Designing a minibinder against ATP–cobalamin adenosyltransferase

The surface the binder covers on this enzyme from Geoglobus acetivorans combines helices, an exposed loop and the C-terminal tail. It offers aromatic rings, charged side chains and open backbone groups to a helical binder of 65 residues.

Target sequence: MKKANKTHLFNLELVEKDDLRIETVGSIDEANAFIGLAKTRIKDKKLRGILTDVQIMMFKAGSQCVGGDVKISEGDLKYLLDTINDLQKVVKMPDSFIILEKDEISALLSIARSIVRRAERRAVTLYRNGVVEYLLVEWLNKLSYLMYLMILAVQNGEYESIEL

Starting binder: MIVSEELYQEAVESFKRVQGEDADAEEDARKIIKYLNDNPEKVERFKALIEVNPDQIRGFLKKIQ

Here is the predicted structure of the unmutated complex.
Amino acid sequence: MKKANKTHLFNLELVEKDDLRIETVGSIDEANAFIGLAKTRIKDKKLRGILTDVQIMMFKAGSQCVGGDVKISEGDLKYLLDTINDLQKVVKMPDSFIILEKDEISALLSIARSIVRRAERRAVTLYRNGVVEYLLVEWLNKLSYLMYLMILAVQNGEYESIEL
Amino acid sequence: MIVSEELYQEAVESFKRVQGEDADAEEDARKIIKYLNDNPEKVERFKALIEVNPDQIRGFLKKIQ
């Protein structure tokens, strides 16, 4: 770390890194809140359970971003991959580009998905700066895909197609 | 043929997001590229859609097959 004019540049660099950590955590927390709101509208107990597990892991991800002891683990990634695989077997996969937002629940999940994607971009920057491991980036990447499948799962297989 | 190497690589990465390890993302991306080469007026809209919604690329592949 540099000092002097170093101290101004060093302090500015520290503030920027802290801003990145805070913005990443803020994005994760914001997405988590929208997931929680969507969850209050979902009656399917299996889907609610998945969202609760996701919310708990999102607290771990946020803690990791600010240097906490609790971190996203290989097991947390495995949970997402297993859940993705299970949902793909029962969800009617679209045969086109679609409008994701059919109703309030799907719209809330879609908002959360887009915020997770923003958090992923910020986490890539944190990774490049040595702040977090790539596992967190990979976990956020798979979480956004899981959110896509959740959006499909709360719909009745009736999608509004987008024509090219 | 106006489809760039960059767009091909974006399609490959999109398929990798939605497919398992043993799926052939490059072969599926080539199918997309062939379609876009045959329908050049659709290239810019495809770029816009896949940028925001890479997770939907398999659904699009199903439509064009």

Every structure and every change in binding described here is computed, not measured. Each round edits the current lead, the best binder so far, and is judged against it.

Round 1. Glu51Asp shortens a residue in the binder's third helix whose backbone hydrogen-bonds to target Arg117. The edit is predicted to be affinity-reducing and is dropped. Asp51 makes no steady contact, and binder Pro54 and Gly59 lose their contacts with target Arg117 and Ser96. Since the charge is unchanged, the shorter side chain may unsettle the local backbone.

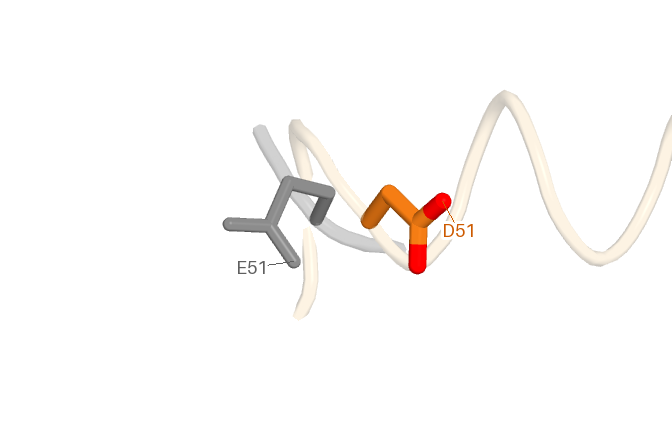
Glu51Asp, with no target residue near enough to draw; close-ups show the old side chain in gray, the new in orange and target residues in blue. Dashes in these pictures mark polar contacts in a single prediction; only those that persist from model to model count as bonds in the text.

Round 2. Lys42Leu comes with Lys63Glu. Lys42, in the third helix, rests against target Leu164; Lys63, in the fourth, lies on target Ser96 and forms a salt bridge with Glu163. If both edits are introduced, binding is expected to weaken, so neither is kept. The complex cannot be modelled with confidence, which leaves the contacts and the cause uncertain.

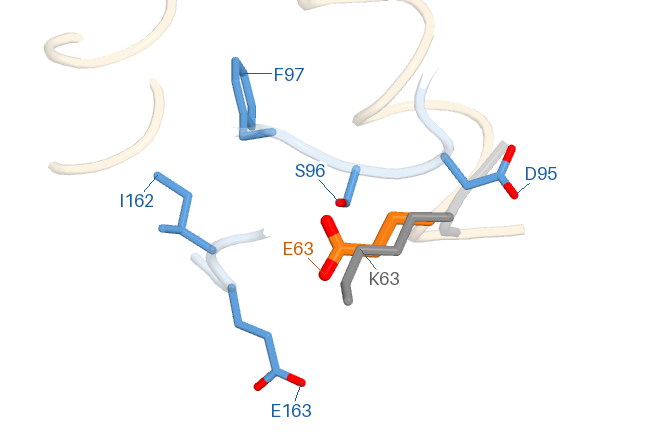
Lys63Glu with target Asp95, Ser96, Phe97, Ile162 and Glu163.

Round 3. Lys63Glu alone reverses the charge that pairs with target Glu163. This edit weakens predicted binding and is discarded. Glu63 still touches target Ser96 and gains a backbone hydrogen bond to Asp95, with which binder Lys62 now pairs. The Glu163 salt bridge is gone, however, and an acid probably sits poorly between two target acids.

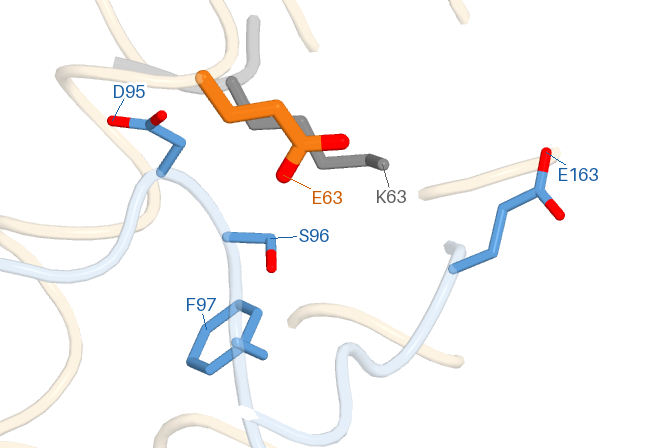
Lys63Glu with target Asp95, Ser96, Phe97 and Glu163.

Round 4. Lys42Asp replaces the long side chain lying against target Leu164. The prediction is reduced affinity, and Lys42 stays. Asp42 only grazes the leucine, probably because it lacks the hydrocarbon stretch that lets lysine cover a nonpolar neighbor.

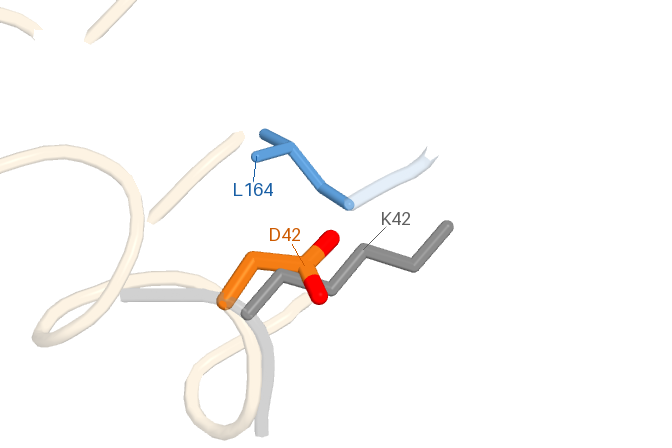
Lys42Asp with target Leu164.

Round 5. Asn53His changes the loop between the binder's third and fourth helices, where asparagine just brushes target Phe97, Leu100 and Arg113. With this edit, modelled binding improves, and the design becomes the current lead. His53 settles against target Leu100, while binder Lys16 and Arg17 gain backbone hydrogen bonds to target Lys142. A flat, partly polar ring seems to suit this boundary between hydrophobic and charged groups.

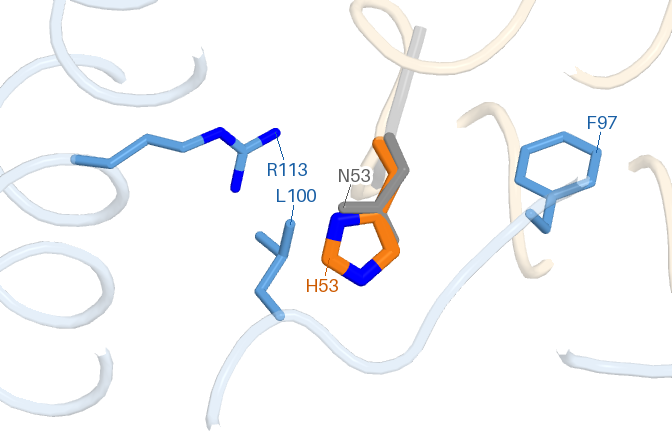
Asn53His with target Phe97, Leu100 and Arg113.

Round 6. Arg17Ala trims a first-helix residue that forms a salt bridge with target Glu120, lies on Asn141, hydrogen-bonds to Ser144 and, through the backbone, to Lys142, and sits near the like charge of Arg117. The edit greatly weakens predicted binding and is rejected. Of these contacts Ala17 keeps only the Lys142 bond, and binder Lys16 loses its own. A methyl group is probably too small to fill the site.

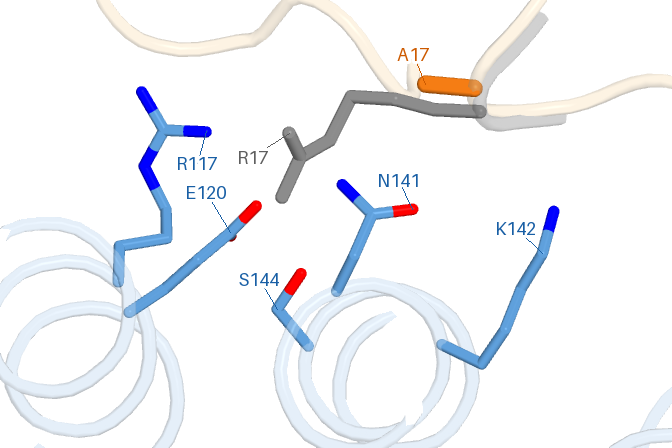
Arg17Ala with target Arg117, Glu120, Asn141, Lys142 and Ser144.

Round 7. Arg45Tyr accompanies Gly59Met. Arg45, in the third helix, hydrogen-bonds to the target's Glu163 backbone and touches Leu164; Gly59, in the fourth, bonds backbone to backbone with target Ser96. The pair is computed to be strongly affinity-reducing, and the current lead stands. Tyr45 scarcely reaches the target, while Met59 spreads over the target loop from Pro94 to Phe97 without the Ser96 bond. Either lost hydrogen bond could contribute.

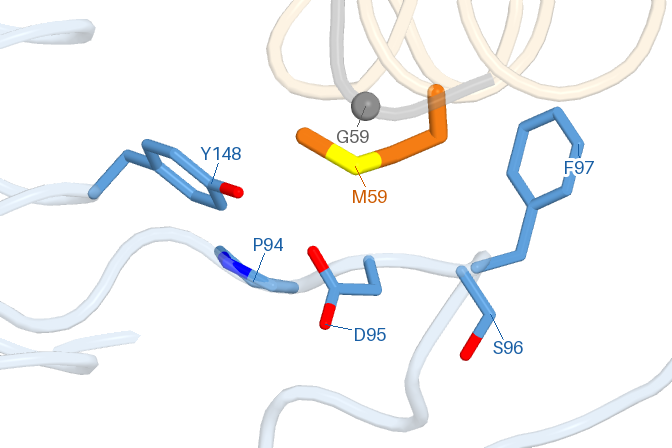
Gly59Met with target Pro94, Asp95, Ser96, Phe97 and Tyr148.

Round 8. Phe60Leu removes a fourth-helix ring that contacts target Phe97 and Leu164. If it is introduced, binding is predicted to weaken, so Phe60 remains. Leu60 touches both partners, but binder Phe46 and Leu49 lose Leu164, and Gly59 loses its bond to target Ser96. The ring may brace the surrounding hydrophobic cluster.

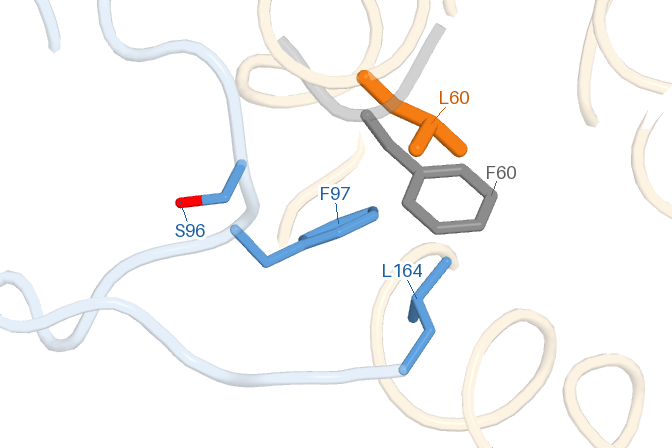
Phe60Leu with target Ser96, Phe97 and Leu164.

Round 9. Arg45Asp, on its own, alters the residue holding the target's Glu163 backbone and Leu164. It lowers predicted affinity and is not retained. Asp45 hardly meets Leu164 and loses the hydrogen bond, although binder Lys42 gains one to the target's Leu164 backbone. A short acid is likely a poor partner for an acidic tail.

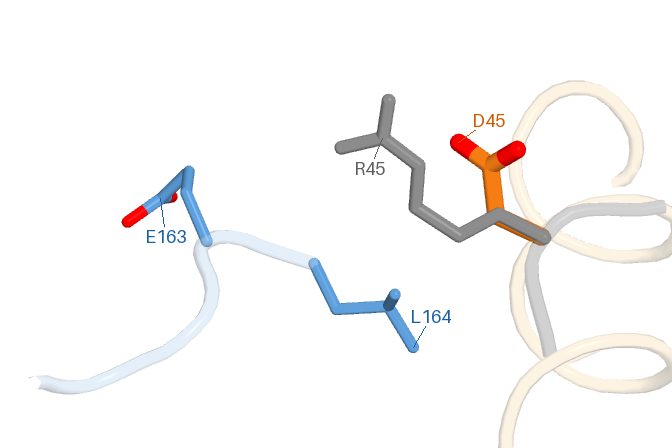
Arg45Asp with target Glu163 and Leu164.

Round 10. Gly59Ile adds a branched side chain where the binder's backbone bonds to target Ser96. The edit is modelled as affinity-reducing, and glycine stays. Ile59 touches target Pro94, Ser96 and Phe97, but the backbone bond disappears, as it does with methionine. Bulk here probably prevents the two backbones from approaching closely.

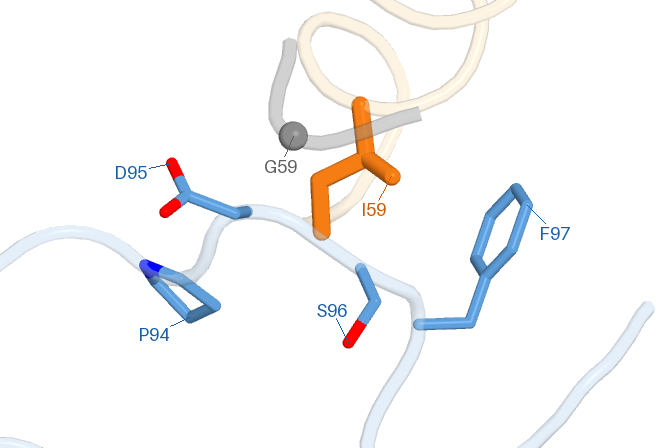
Gly59Ile with target Pro94, Asp95, Ser96 and Phe97.

Round 11. Gly59Ala and Phe60Tyr add a methyl at the bond to target Ser96 and a hydroxyl to the ring contacting target Phe97 and Leu164. With both in place, binding is expected to weaken sharply, and they are set aside. No reliable arrangement of the complex emerges, so crowding is only a guess and neither edit can be singled out.

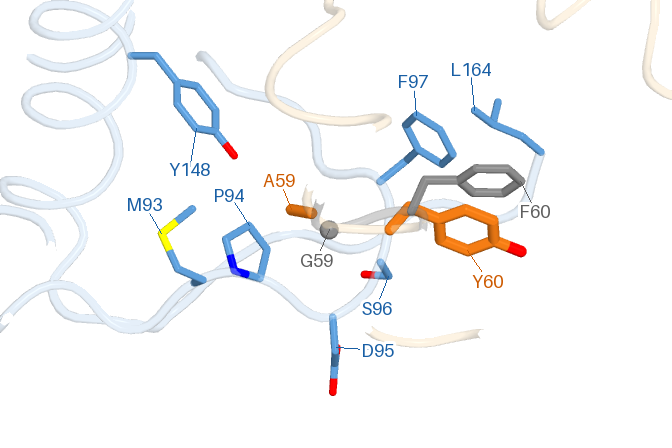
Gly59Ala and Phe60Tyr with target residues including Ser96, Phe97, Tyr148 and Leu164.

Round 12. His53Met swaps the ring resting on target Leu100 for a flexible chain. It greatly weakens computed binding, so histidine is retained. Met53 lies against target Phe97 and Ile162 instead, and the backbone bonds from binder Val52 and Gly59 to target Arg113 and Ser96 vanish. Shape and placement appear to matter more here than hydrophobicity.

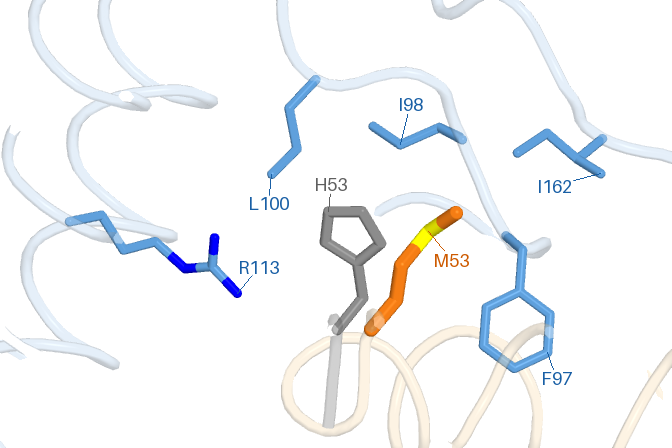
His53Met with target Phe97, Ile98, Leu100, Arg113 and Ile162.

Round 13. Val52Ala shrinks a residue at the end of the third helix whose backbone hydrogen-bonds to target Arg113. The edit is predicted to be affinity-enhancing and joins the current lead. Ala52 keeps that bond, while binder Lys16 loses its bond to target Lys142. These contacts do not explain the gain; alanine's greater helix propensity is one possibility.

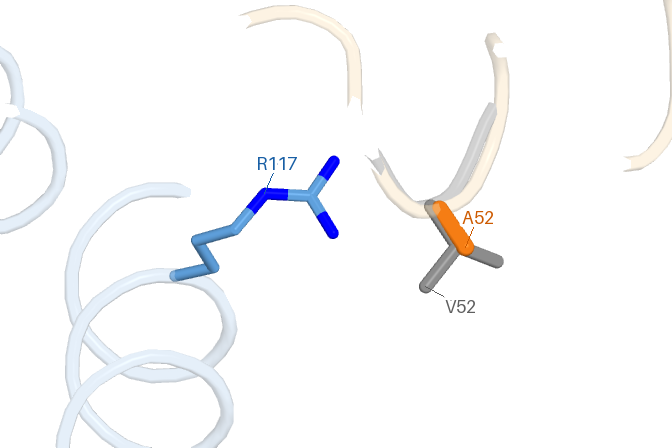
Val52Ala with target Arg117.

Round 14. Leu49Gln is paired with Asp55Ser. Leu49, in the third helix, contacts target Phe97, Ile162 and Leu164; Asp55, in the fourth, forms a salt bridge with target Arg113 and lies on Tyr145 and Tyr148. If both are introduced, modelled binding weakens, so neither goes forward. Gln49 keeps only Phe97, and Ser55 only the tyrosines. Binder His53 now hydrogen-bonds to target Arg113, apparently too little to offset the lost packing and salt bridge.

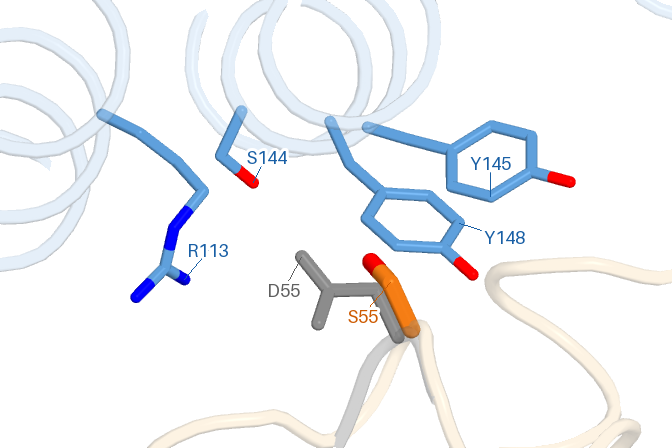
Asp55Ser with target Arg113, Ser144, Tyr145 and Tyr148.

Round 15. Arg17Met comes with Arg45Lys. Arg17 contacts target Glu120, Asn141, Lys142 and Ser144 close to Arg117, while Arg45 in the current lead touches only target Leu164. Together the edits strengthen predicted binding, and both are carried forward. Met17 keeps the Lys142 backbone bond and lies against target Ser144 and Tyr145, giving up the salt bridge but escaping repulsion from Arg117. Lys45 holds Leu164 and restores the bond to the target's Glu163 backbone. Either edit, or both, may account for the gain.

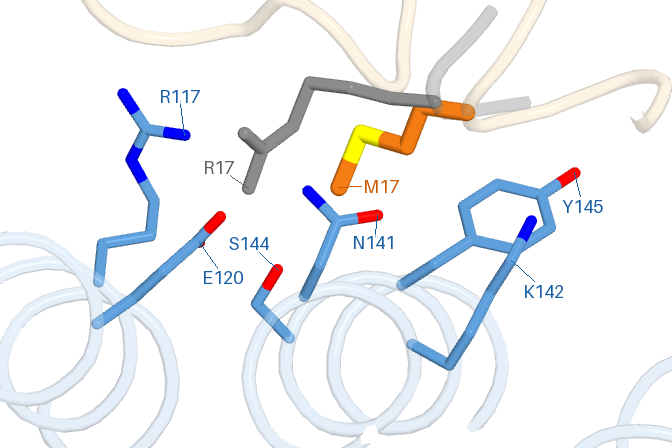
Arg17Met with target Arg117, Glu120, Asn141, Lys142, Ser144 and Tyr145.

Round 16. Lys45Leu is combined with Glu51Asp. Lys45 holds the target's Glu163 backbone and Leu164, and Glu51 has its backbone bond to target Arg117. The pair is computed to be affinity-reducing and is dropped. Asp51 keeps its bond this time. Leu45 touches Leu164 but has no side-chain hydrogen-bond donor, and binder Lys63 loses its salt bridge to target Glu163. The grip on the tail may loosen, although Glu51Asp is also unfavorable alone.

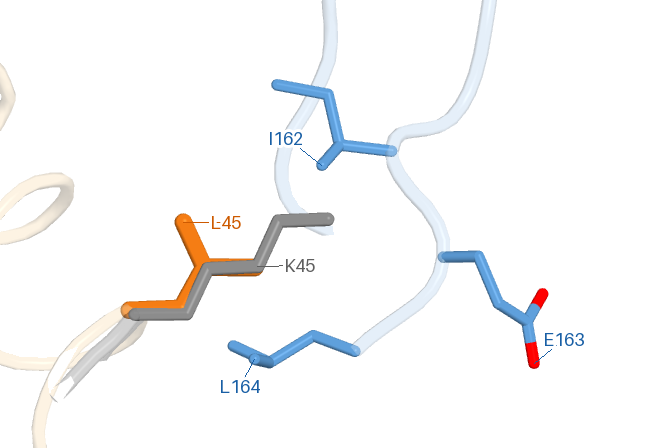
Lys45Leu with target Ile162, Glu163 and Leu164.

Round 17. Phe60Leu is tried on the updated lead, where the ring still contacts target Phe97 and Leu164. With this edit, binding is predicted to weaken greatly, and Phe60 stays. Leu60 reaches only Phe97, while binder His53 and Lys63 slip off target Leu100 and Ser96. Again the ring seems to support its neighbors' contacts.

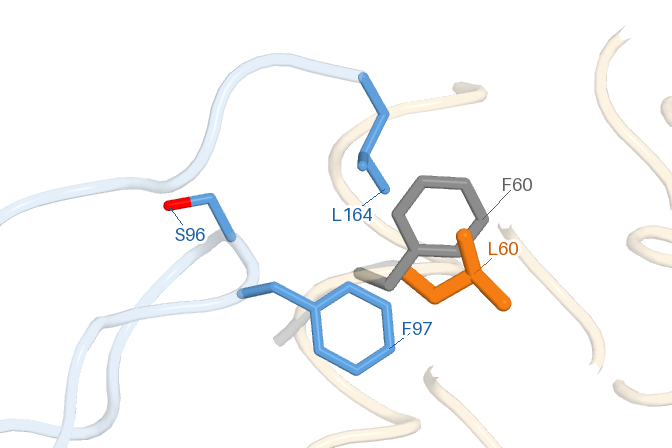
Phe60Leu with target Ser96, Phe97 and Leu164.

The best design overall comes from round 15 and carries Arg17Met, Arg45Lys, Val52Ala and Asn53His. Its interface is confidently modelled, and its predicted binding is far better than that of the starting binder.

Final binder: MIVSEELYQEAVESFKMVQGEDADAEEDARKIIKYLNDNPEKVEKFKALIEAHPDQIRGFLKKIQ

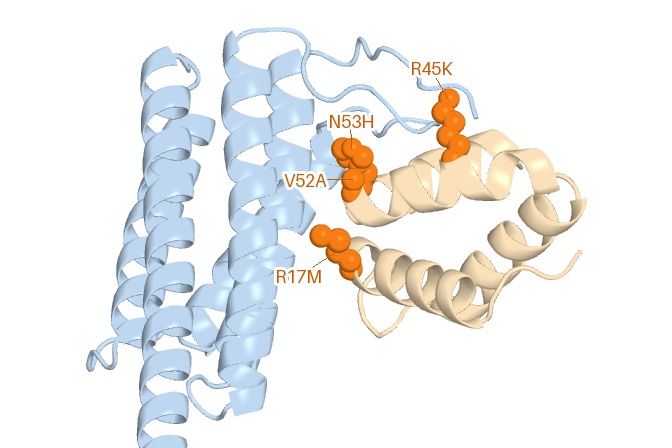
The whole final complex, with the target pale blue, the binder pale orange and the side chains that differ from the start as orange spheres.

For this target, the predictions favor a hydrophobic cluster around its Phe97 and Leu164, built from binder Phe46, Leu49, Ile50 and especially Phe60, with His53 reaching target Leu100. They favor glycine at binder position 59, where the backbone meets target Ser96, and long, positive side chains at positions 42, 45 and 63 along the target's tail. Against the target's helices, they favor Glu51, a small Ala52 and a long side chain at position 17, where methionine serves in combination with Lys45. Binder Asp55, paired with target Arg113, also belongs to this interface, though it is never edited alone. They argue against acids facing the tail, bulk at binder position 59, aspartate at 51, methionine at 53, leucine at 60 and alanine at 17.